Q: The target is the ERCC4 domain-containing protein from Lentisphaerae bacterium RIFOXYB12_FULL_65_16.

Target sequence: MIVLIDNREQAPFTFARWPNIEVKPATLFSGDYSLPGLERSIALERKSLADLVTCLASERDRFEHELSRLAGLDFAAVLVEGDFRDLAAGHYRSKLNPRAAVASVAAFSVRHVPILFGGDRDGAELLCVELLAKYATNLVRRYGAAVQAVNRTPADTITATPANAG

Starting binder: SKEEERKRFLEESRKAFEKLSKNPELAKALVREFVSWAYLTELLKFGGELAEEMRPFVEKAEKADTVEERQALAKEFAEFLGQ

The predicted pose of the binder on its target:
Amino acid sequence: MIVLIDNREQAPFTFARWPNIEVKPATLFSGDYSLPGLERSIALERKSLADLVTCLASERDRFEHELSRLAGLDFAAVLVEGDFRDLAAGHYRSKLNPRAAVASVAAFSVRHVPILFGGDRDGAELLCVELLAKYATNLVRRYGAAVQAVNRTPADTITATPANAG
Amino acid sequence: SKEEERKRFLEESRKAFEKLSKNPELAKALVREFVSWAYLTELLKFGGELAEEMRPFVEKAEKADTVEERQALAKEFAEFLGQ
């Protein structure tokens, strides 16, 4: 499976645990990871726990605009290289109130896209692979049914529009 | 067999794209997604032998802005699949 990695990703996953994954650089409209031909349909954003905390505190408006762009896709998520319990306990280098941090994660997840905690970098990488694979498999199944439906439609019904009268 | 399944997939795909090339509303709605679907099916189910040859069509589908461009692309892809 080919995984696209945005050129701006500073700490890209290597996917070393998956020898069947090939990575290719890309310029993505939103997010850090996507699939070829689906750059406007699926994107996953990677964040360290520290980056997430910064986004919830001093970079809040910028982060919400980023989440709003991600929400415009068919599926998107933020993948956090950290444990939700560490966020909730305030185990980070910021004065951001842990109750406010949890409330913001919940609010943004409801309003925009899910913020998923991988527990660590290896868990976030696993989530990245699983989400991309399941999205691709679901698309193959879903659109296979749509192709069958198009092929069952009589040609006169399809070509009966005024555009074919010429 | 797997080879028979792939031949059926290619023929059914070709038929669908021929229909899209003749229907502006369907082409507008489905060409991008159907090209991506064909690419992923070839890659994930059939070993990807045609995947590199399909990639330019995926890129064209992303850039096709008008109904006429989408209909033309559907026709071109149908012709490719028929080879």

A: Every structure and outcome here is computed, not measured in an assay.

Q: Binder K19 hydrogen-bonds to the backbone of target V150, N151 and T153, while binder W37 lies against target V140, Y143, G144 and V147. With K19M and W37F, do we lose affinity?

A: Yes, predicted affinity falls sharply, and no reliable complex emerges. The mutations remove lysine's amine and tryptophan's ring NH, which bonded to target V140's backbone; either loss could matter.

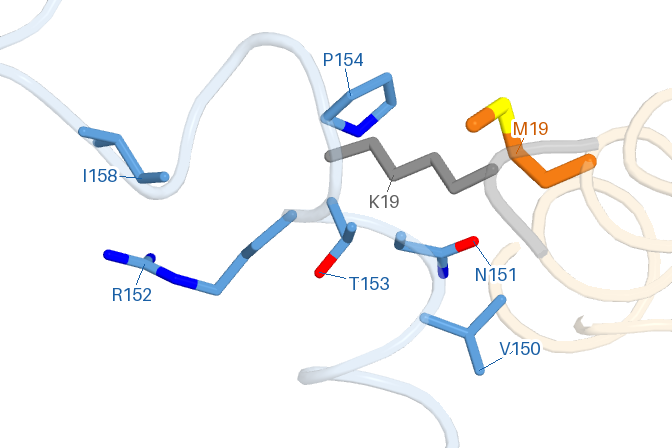
K19M near target V150, N151 and T153, with the old side chain gray, the new one orange and target residues blue. In every panel, a dashed line is a polar contact in that particular model; the text counts only contacts that most of the models share.

Q: Binder K15 grazes target N151, A16's backbone bonds to it, and E33 rests on target Y143. Do K15T, A16I and E33W improve binding, or are they a liability?

A: They are a severe predicted liability. The binder's placement becomes uncertain, so crowding by the bulkier residues is only a guess.

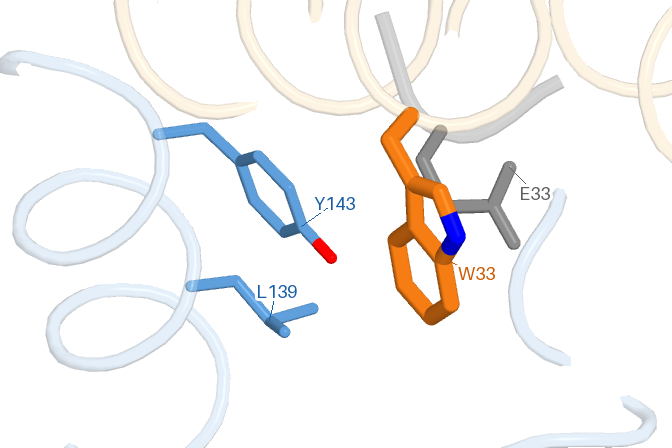
E33W beside target L139 and Y143.

Q: Binder P24 has no lasting contact, and L40 touches target L38. Predict how P24L and L40S affect complex formation.

A: It is predicted to be strongly disfavoured, with no dependable structure. Serine may be too small and polar for this hydrophobic spot, though P24L could contribute.

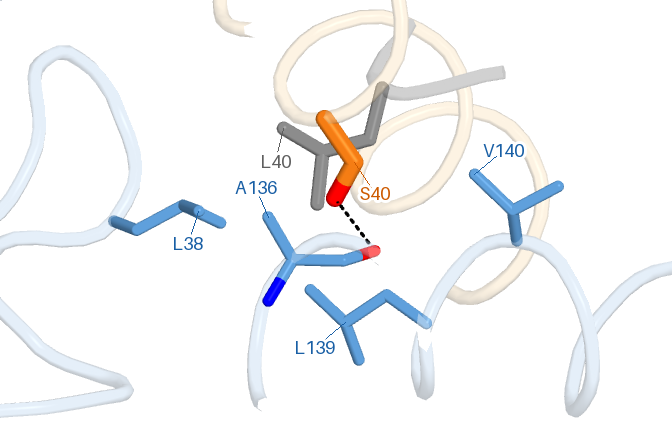
L40S among target L38, A136, L139 and V140.

Q: K19R alters that backbone-bonding lysine, and V58A trims a binder residue touching target G37. Would this variant be preferred over the working design?

A: No, the working design, still the starting binder, is predicted to bind far better. The variant finds no convincing position. Keeping the positive charge is apparently insufficient, at least alongside V58A.

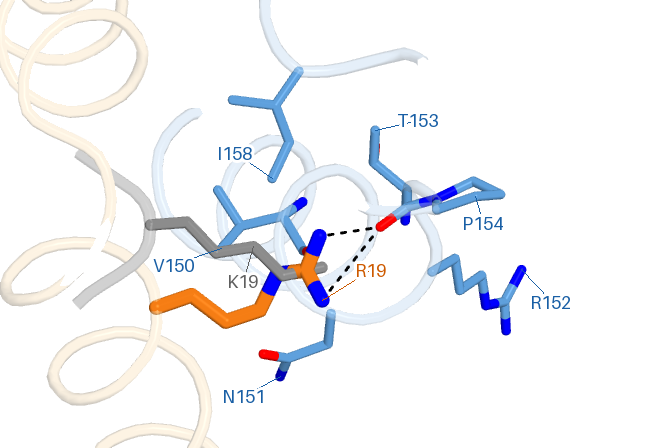
K19R near target V150, N151 and T153.

Q: Binder A16 bonds to target N151, P24 lacks steady contacts, and S36 bonds to target G37's backbone. Should I expect A16L, P24V and S36H to leave binding intact?

A: Expect a change for the worse. Binder L16 meets target V147 and V150, and H36 meets target Y143, but binder F34 loses Y143 and E12 loses N151. The new packing may displace better contacts.

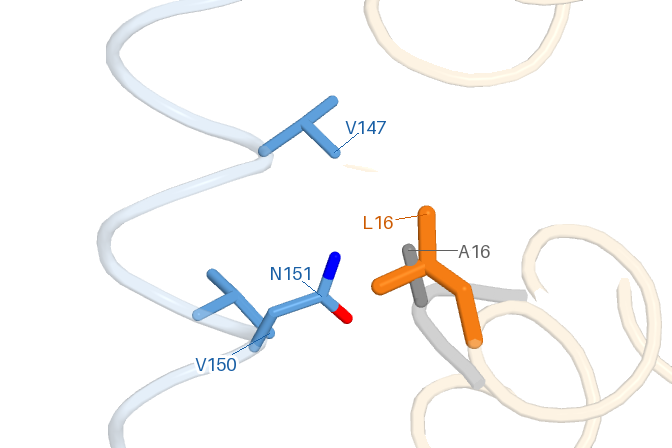
A16L beside target V147, V150 and N151.

Q: Binder Y39 leans on target P36. If we make Y39R, do we lose affinity?

A: Yes, the predicted loss is large, and the complex is unresolved. Aromatic rings pack well against proline, which a flexible, charged arginine probably does less well.

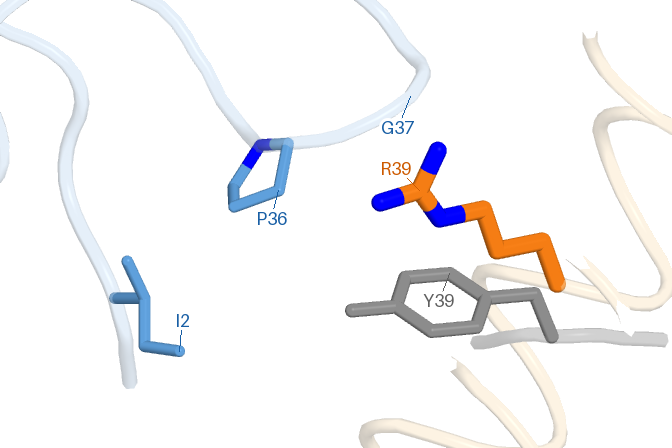
Y39R near target I2, P36 and G37.

Q: Binder E12 and A16 bond through their backbones to target N151, and F34 covers target Y143, A146, V147 and V150. Are E12Q, A16Q and F34Y an improvement or a liability?

A: A major predicted liability, leaving no trustworthy arrangement. Tyrosine's hydroxyl may suit that hydrophobic patch poorly, but the glutamines are suspects too.

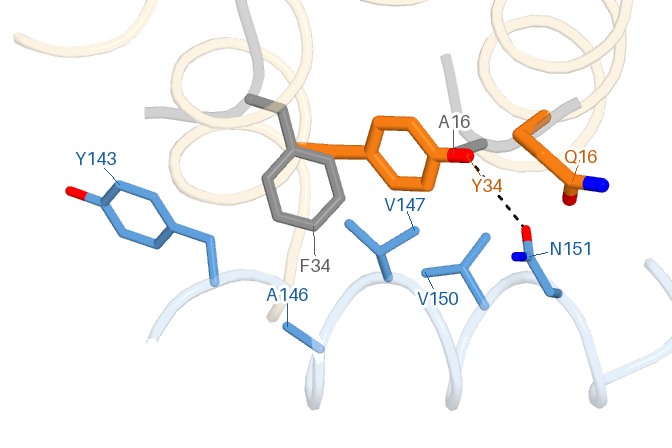
F34Y and A16Q near target Y143, A146, V147, V150 and N151.

Q: K19L replaces the backbone-bonding lysine, and R32H a binder residue that just brushes target R40. What happens to complex formation?

A: It is predicted to be heavily disfavoured, with no settled binding mode. Leucine cannot donate lysine's hydrogen bonds, a plausible cause that isn't separated from R32H.

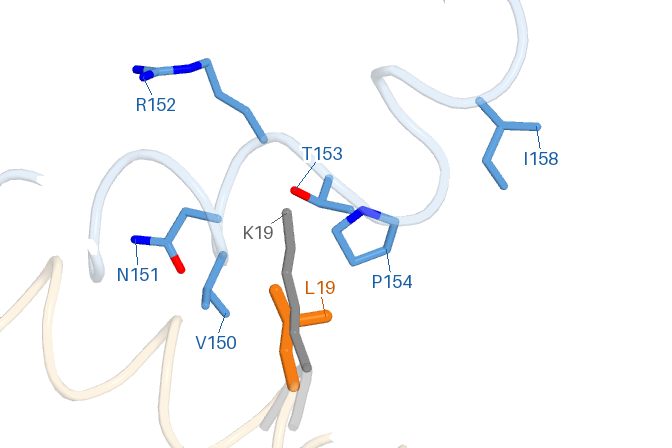
K19L near target V150, N151 and T153.

Q: Binder K19 holds the target's backbone, L40 touches target L38, and R55 touches target P36 near the like-charged K24. Would K19D, L40V and R55H be preferred?

A: No, the working design is predicted to bind far better, and the variant has no credible placement. Aspartate would likely repel backbone carbonyls, though all three mutations could contribute.

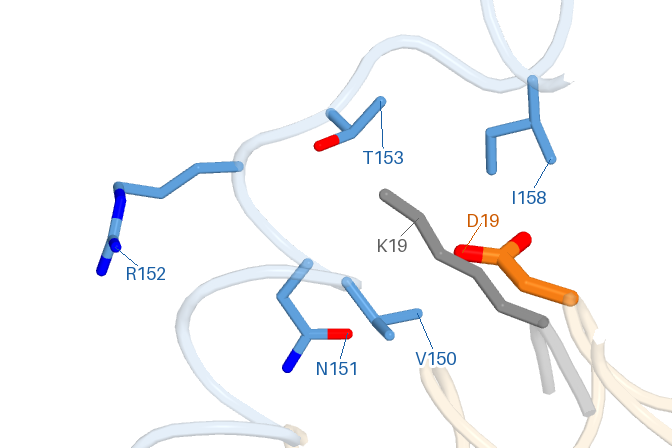
K19D near target V150, N151 and T153.

Q: Binder L50 sits in a loop without steady target contact. Does L50M leave binding intact, or change it?

A: It changes predicted binding for the better and enters the working design. M50 makes no steady contact either. Binder A16, L40 and T41 gain target V150, A136 and Y143 respectively, while binder L40 and V58 lose target L38 and G37. The effect seems indirect; the contacts don't explain it.

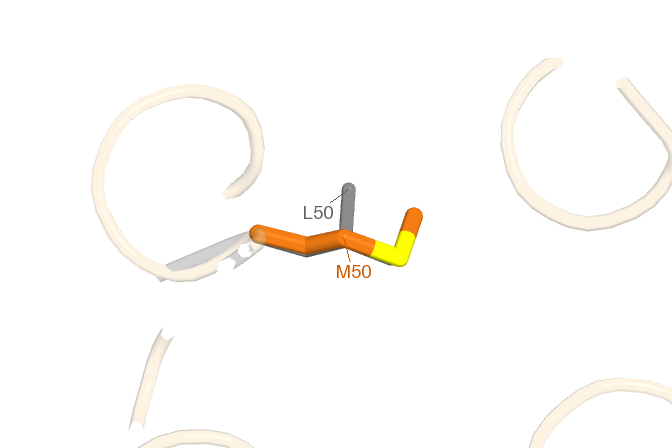
L50M, with the old binder laid onto the new pose and no target residue close enough to draw.

Q: Binder K15 only skims target N151. Does K15Y cost affinity?

A: Yes, a great deal in the prediction, which yields no reliable complex. So light a contact doesn't account for this.

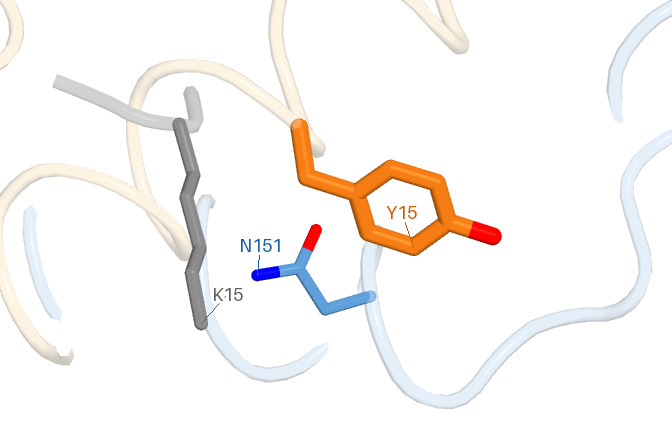
K15Y beside target N151.

Q: Binder E12 and A16 bond to target N151, A16 also touches target V150, and E59 grazes target K24. Do E12N, A16S and E59Q help or hurt?

A: They are predicted to hurt badly, leaving the binder's position in doubt. Shortening residue 12 or making 16 polar might disturb the fit around target N151.

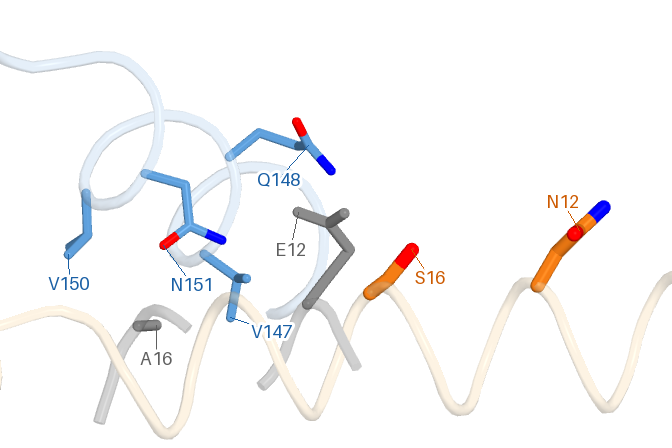
A16S and E12N, laid onto the earlier design's pose, near target V147, Q148, V150 and N151.

Q: In the working design, binder E33 hydrogen-bonds to target S41. Predict the effect of E33P on complex formation.

A: It is predicted to be disfavoured. Binder P33 rests on target Y143 and W37 regains target V140, but binder F9 and S13 lose Y143, and E12 loses a bond to target N151. Here the lost contacts seem to outweigh the gains.

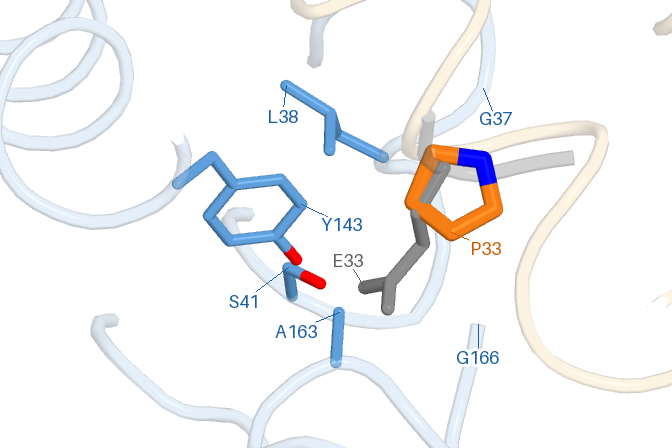
E33P near target G37, L38, S41 and Y143.

Q: Binder E33 bonds to target S41, S36 bonds to target P36's backbone, and L43 touches target M1. Would E33P with S36L and L43E be preferred?

A: Yes, it is predicted to bind far better, and all three are carried forward. The binder shifts: P33 meets target Y143, L36 packs against target G37, L38 and Y143, and E43 keeps target M1 while bonding to target I2's backbone. Since E33P alone fared worse, the gain needs one or both partners, perhaps leucine filling a hydrophobic gap.

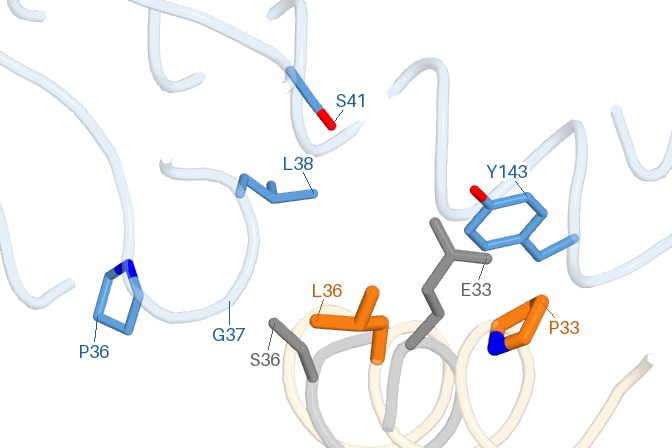
S36L and E33P near target P36, G37, L38, S41 and Y143.

Q: Binder F17, K45 and E79 have no persistent target contacts. Should I expect F17Q, K45Y and E79D to leave binding intact?

A: Expect an improvement; all three join the working design. Binder Y45 reaches target V140, W37 bonds to V140's backbone, and L44 gains target M1. Tyrosine plausibly extends the hydrophobic surface, though its contribution isn't isolated.

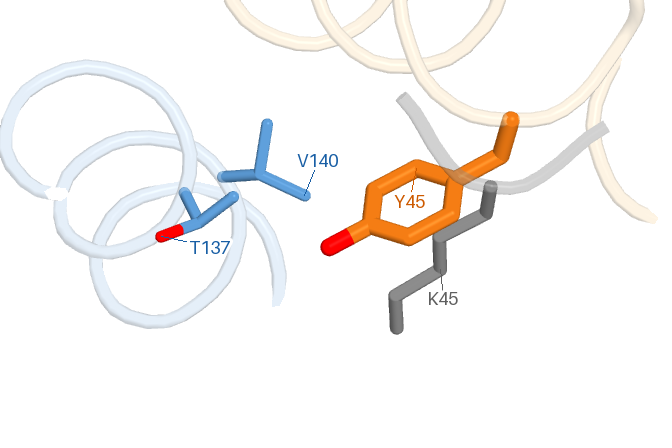
K45Y beside target T137 and V140.

Q: Binder K15 touches target N151, T41 grazes target V140, and R55 lies near the like-charged target K24. With K15Q, T41V and R55L, do we lose affinity?

A: No, predicted affinity is about the same, so the working design stays. Binder Q15 keeps target N151, V41 packs against target V140, and L55 hardly reaches target I2, K24 and P36. Removing the repulsion brings no net gain in this combination.

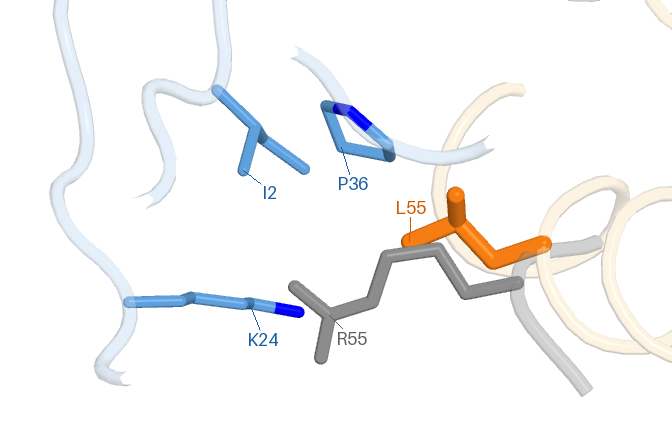
R55L near target I2, K24 and P36.

Q: Binder E12 touches target V147 and N151, L36 touches target L38 and Y143, and W37 packs along the target helix, bonding to V140's backbone. Are E12W, L36F and W37L an improvement or a liability?

A: A large predicted liability. Binder W12 adds target G144 and Q148, but F36 loses target L38, and L37 keeps its neighbours without the hydrogen bond. Binder E43's bond to target I2 also goes. Extra contact at 12 apparently cannot offset a poorer central fit.

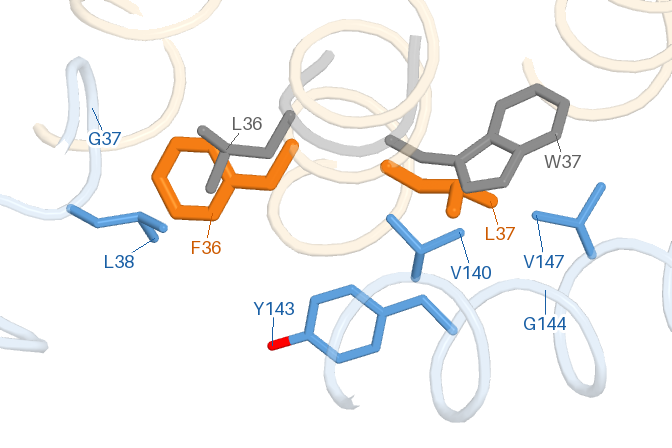
W37L and L36F near target G37, L38, V140, Y143, G144 and V147.

Q: Binder E49 is a loop residue without steady contact, and R55 remains near target K24. How do E49A and R55F affect complex formation?

A: It is predicted to be favoured, and both are kept. Binder F55 packs against target P36 and G37, although binder Y39 loses P36 and E43 loses its bond to target I2. The ring may cover this loop better than leucine did, but E49A could contribute.

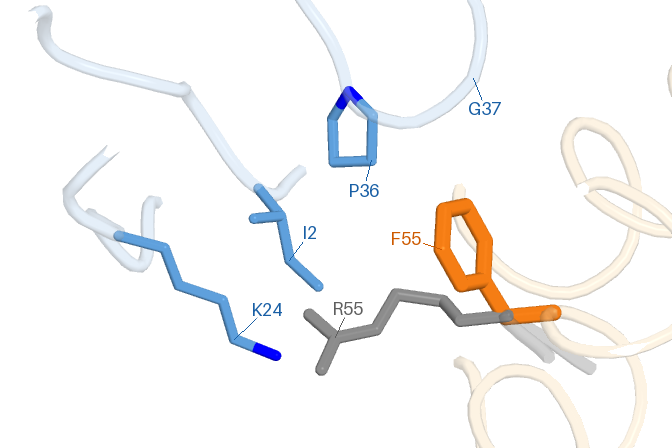
R55F near target I2, K24, P36 and G37.

Q: Which design is best overall?

A: That last one, predicted to bind far better than the start, with a confidently modelled interface.

Final binder: SKEEERKRFLEESRKAQEKLSKNPELAKALVRPFVLWAYLTEELYFGGAMAEEMFPFVEKAEKADTVEERQALAKEFADFLGQ

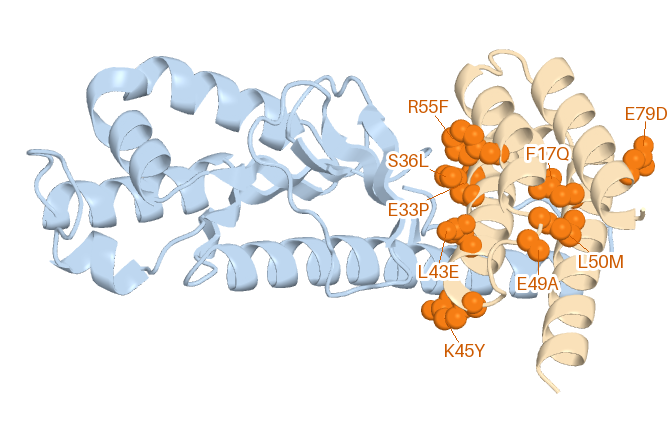
The final complex, target pale blue and binder pale orange, with side chains that differ from the start as orange spheres.

Q: What does this target want from a binder?

A: The predictions favour hydrophobic cover along the target helix from A136 to V150, supplied by binder F34, W37, L40, L44 and Y45, with W37 also donating a hydrogen bond. Near that helix's end, they favour binder K19 bonding to backbone carbonyls and a small residue at 16. Against target L38 and Y143, they favour leucine at binder 36, paired with P33; against target P36, an aromatic ring such as F55. Binder E62 adds a salt bridge to target R40.

They argue against Y39R, K15Y and E33P alone in the backgrounds tested. Designs replacing binder K19, A16, W37 or L40 also fared worse, though always with other mutations, so those warnings are less certain.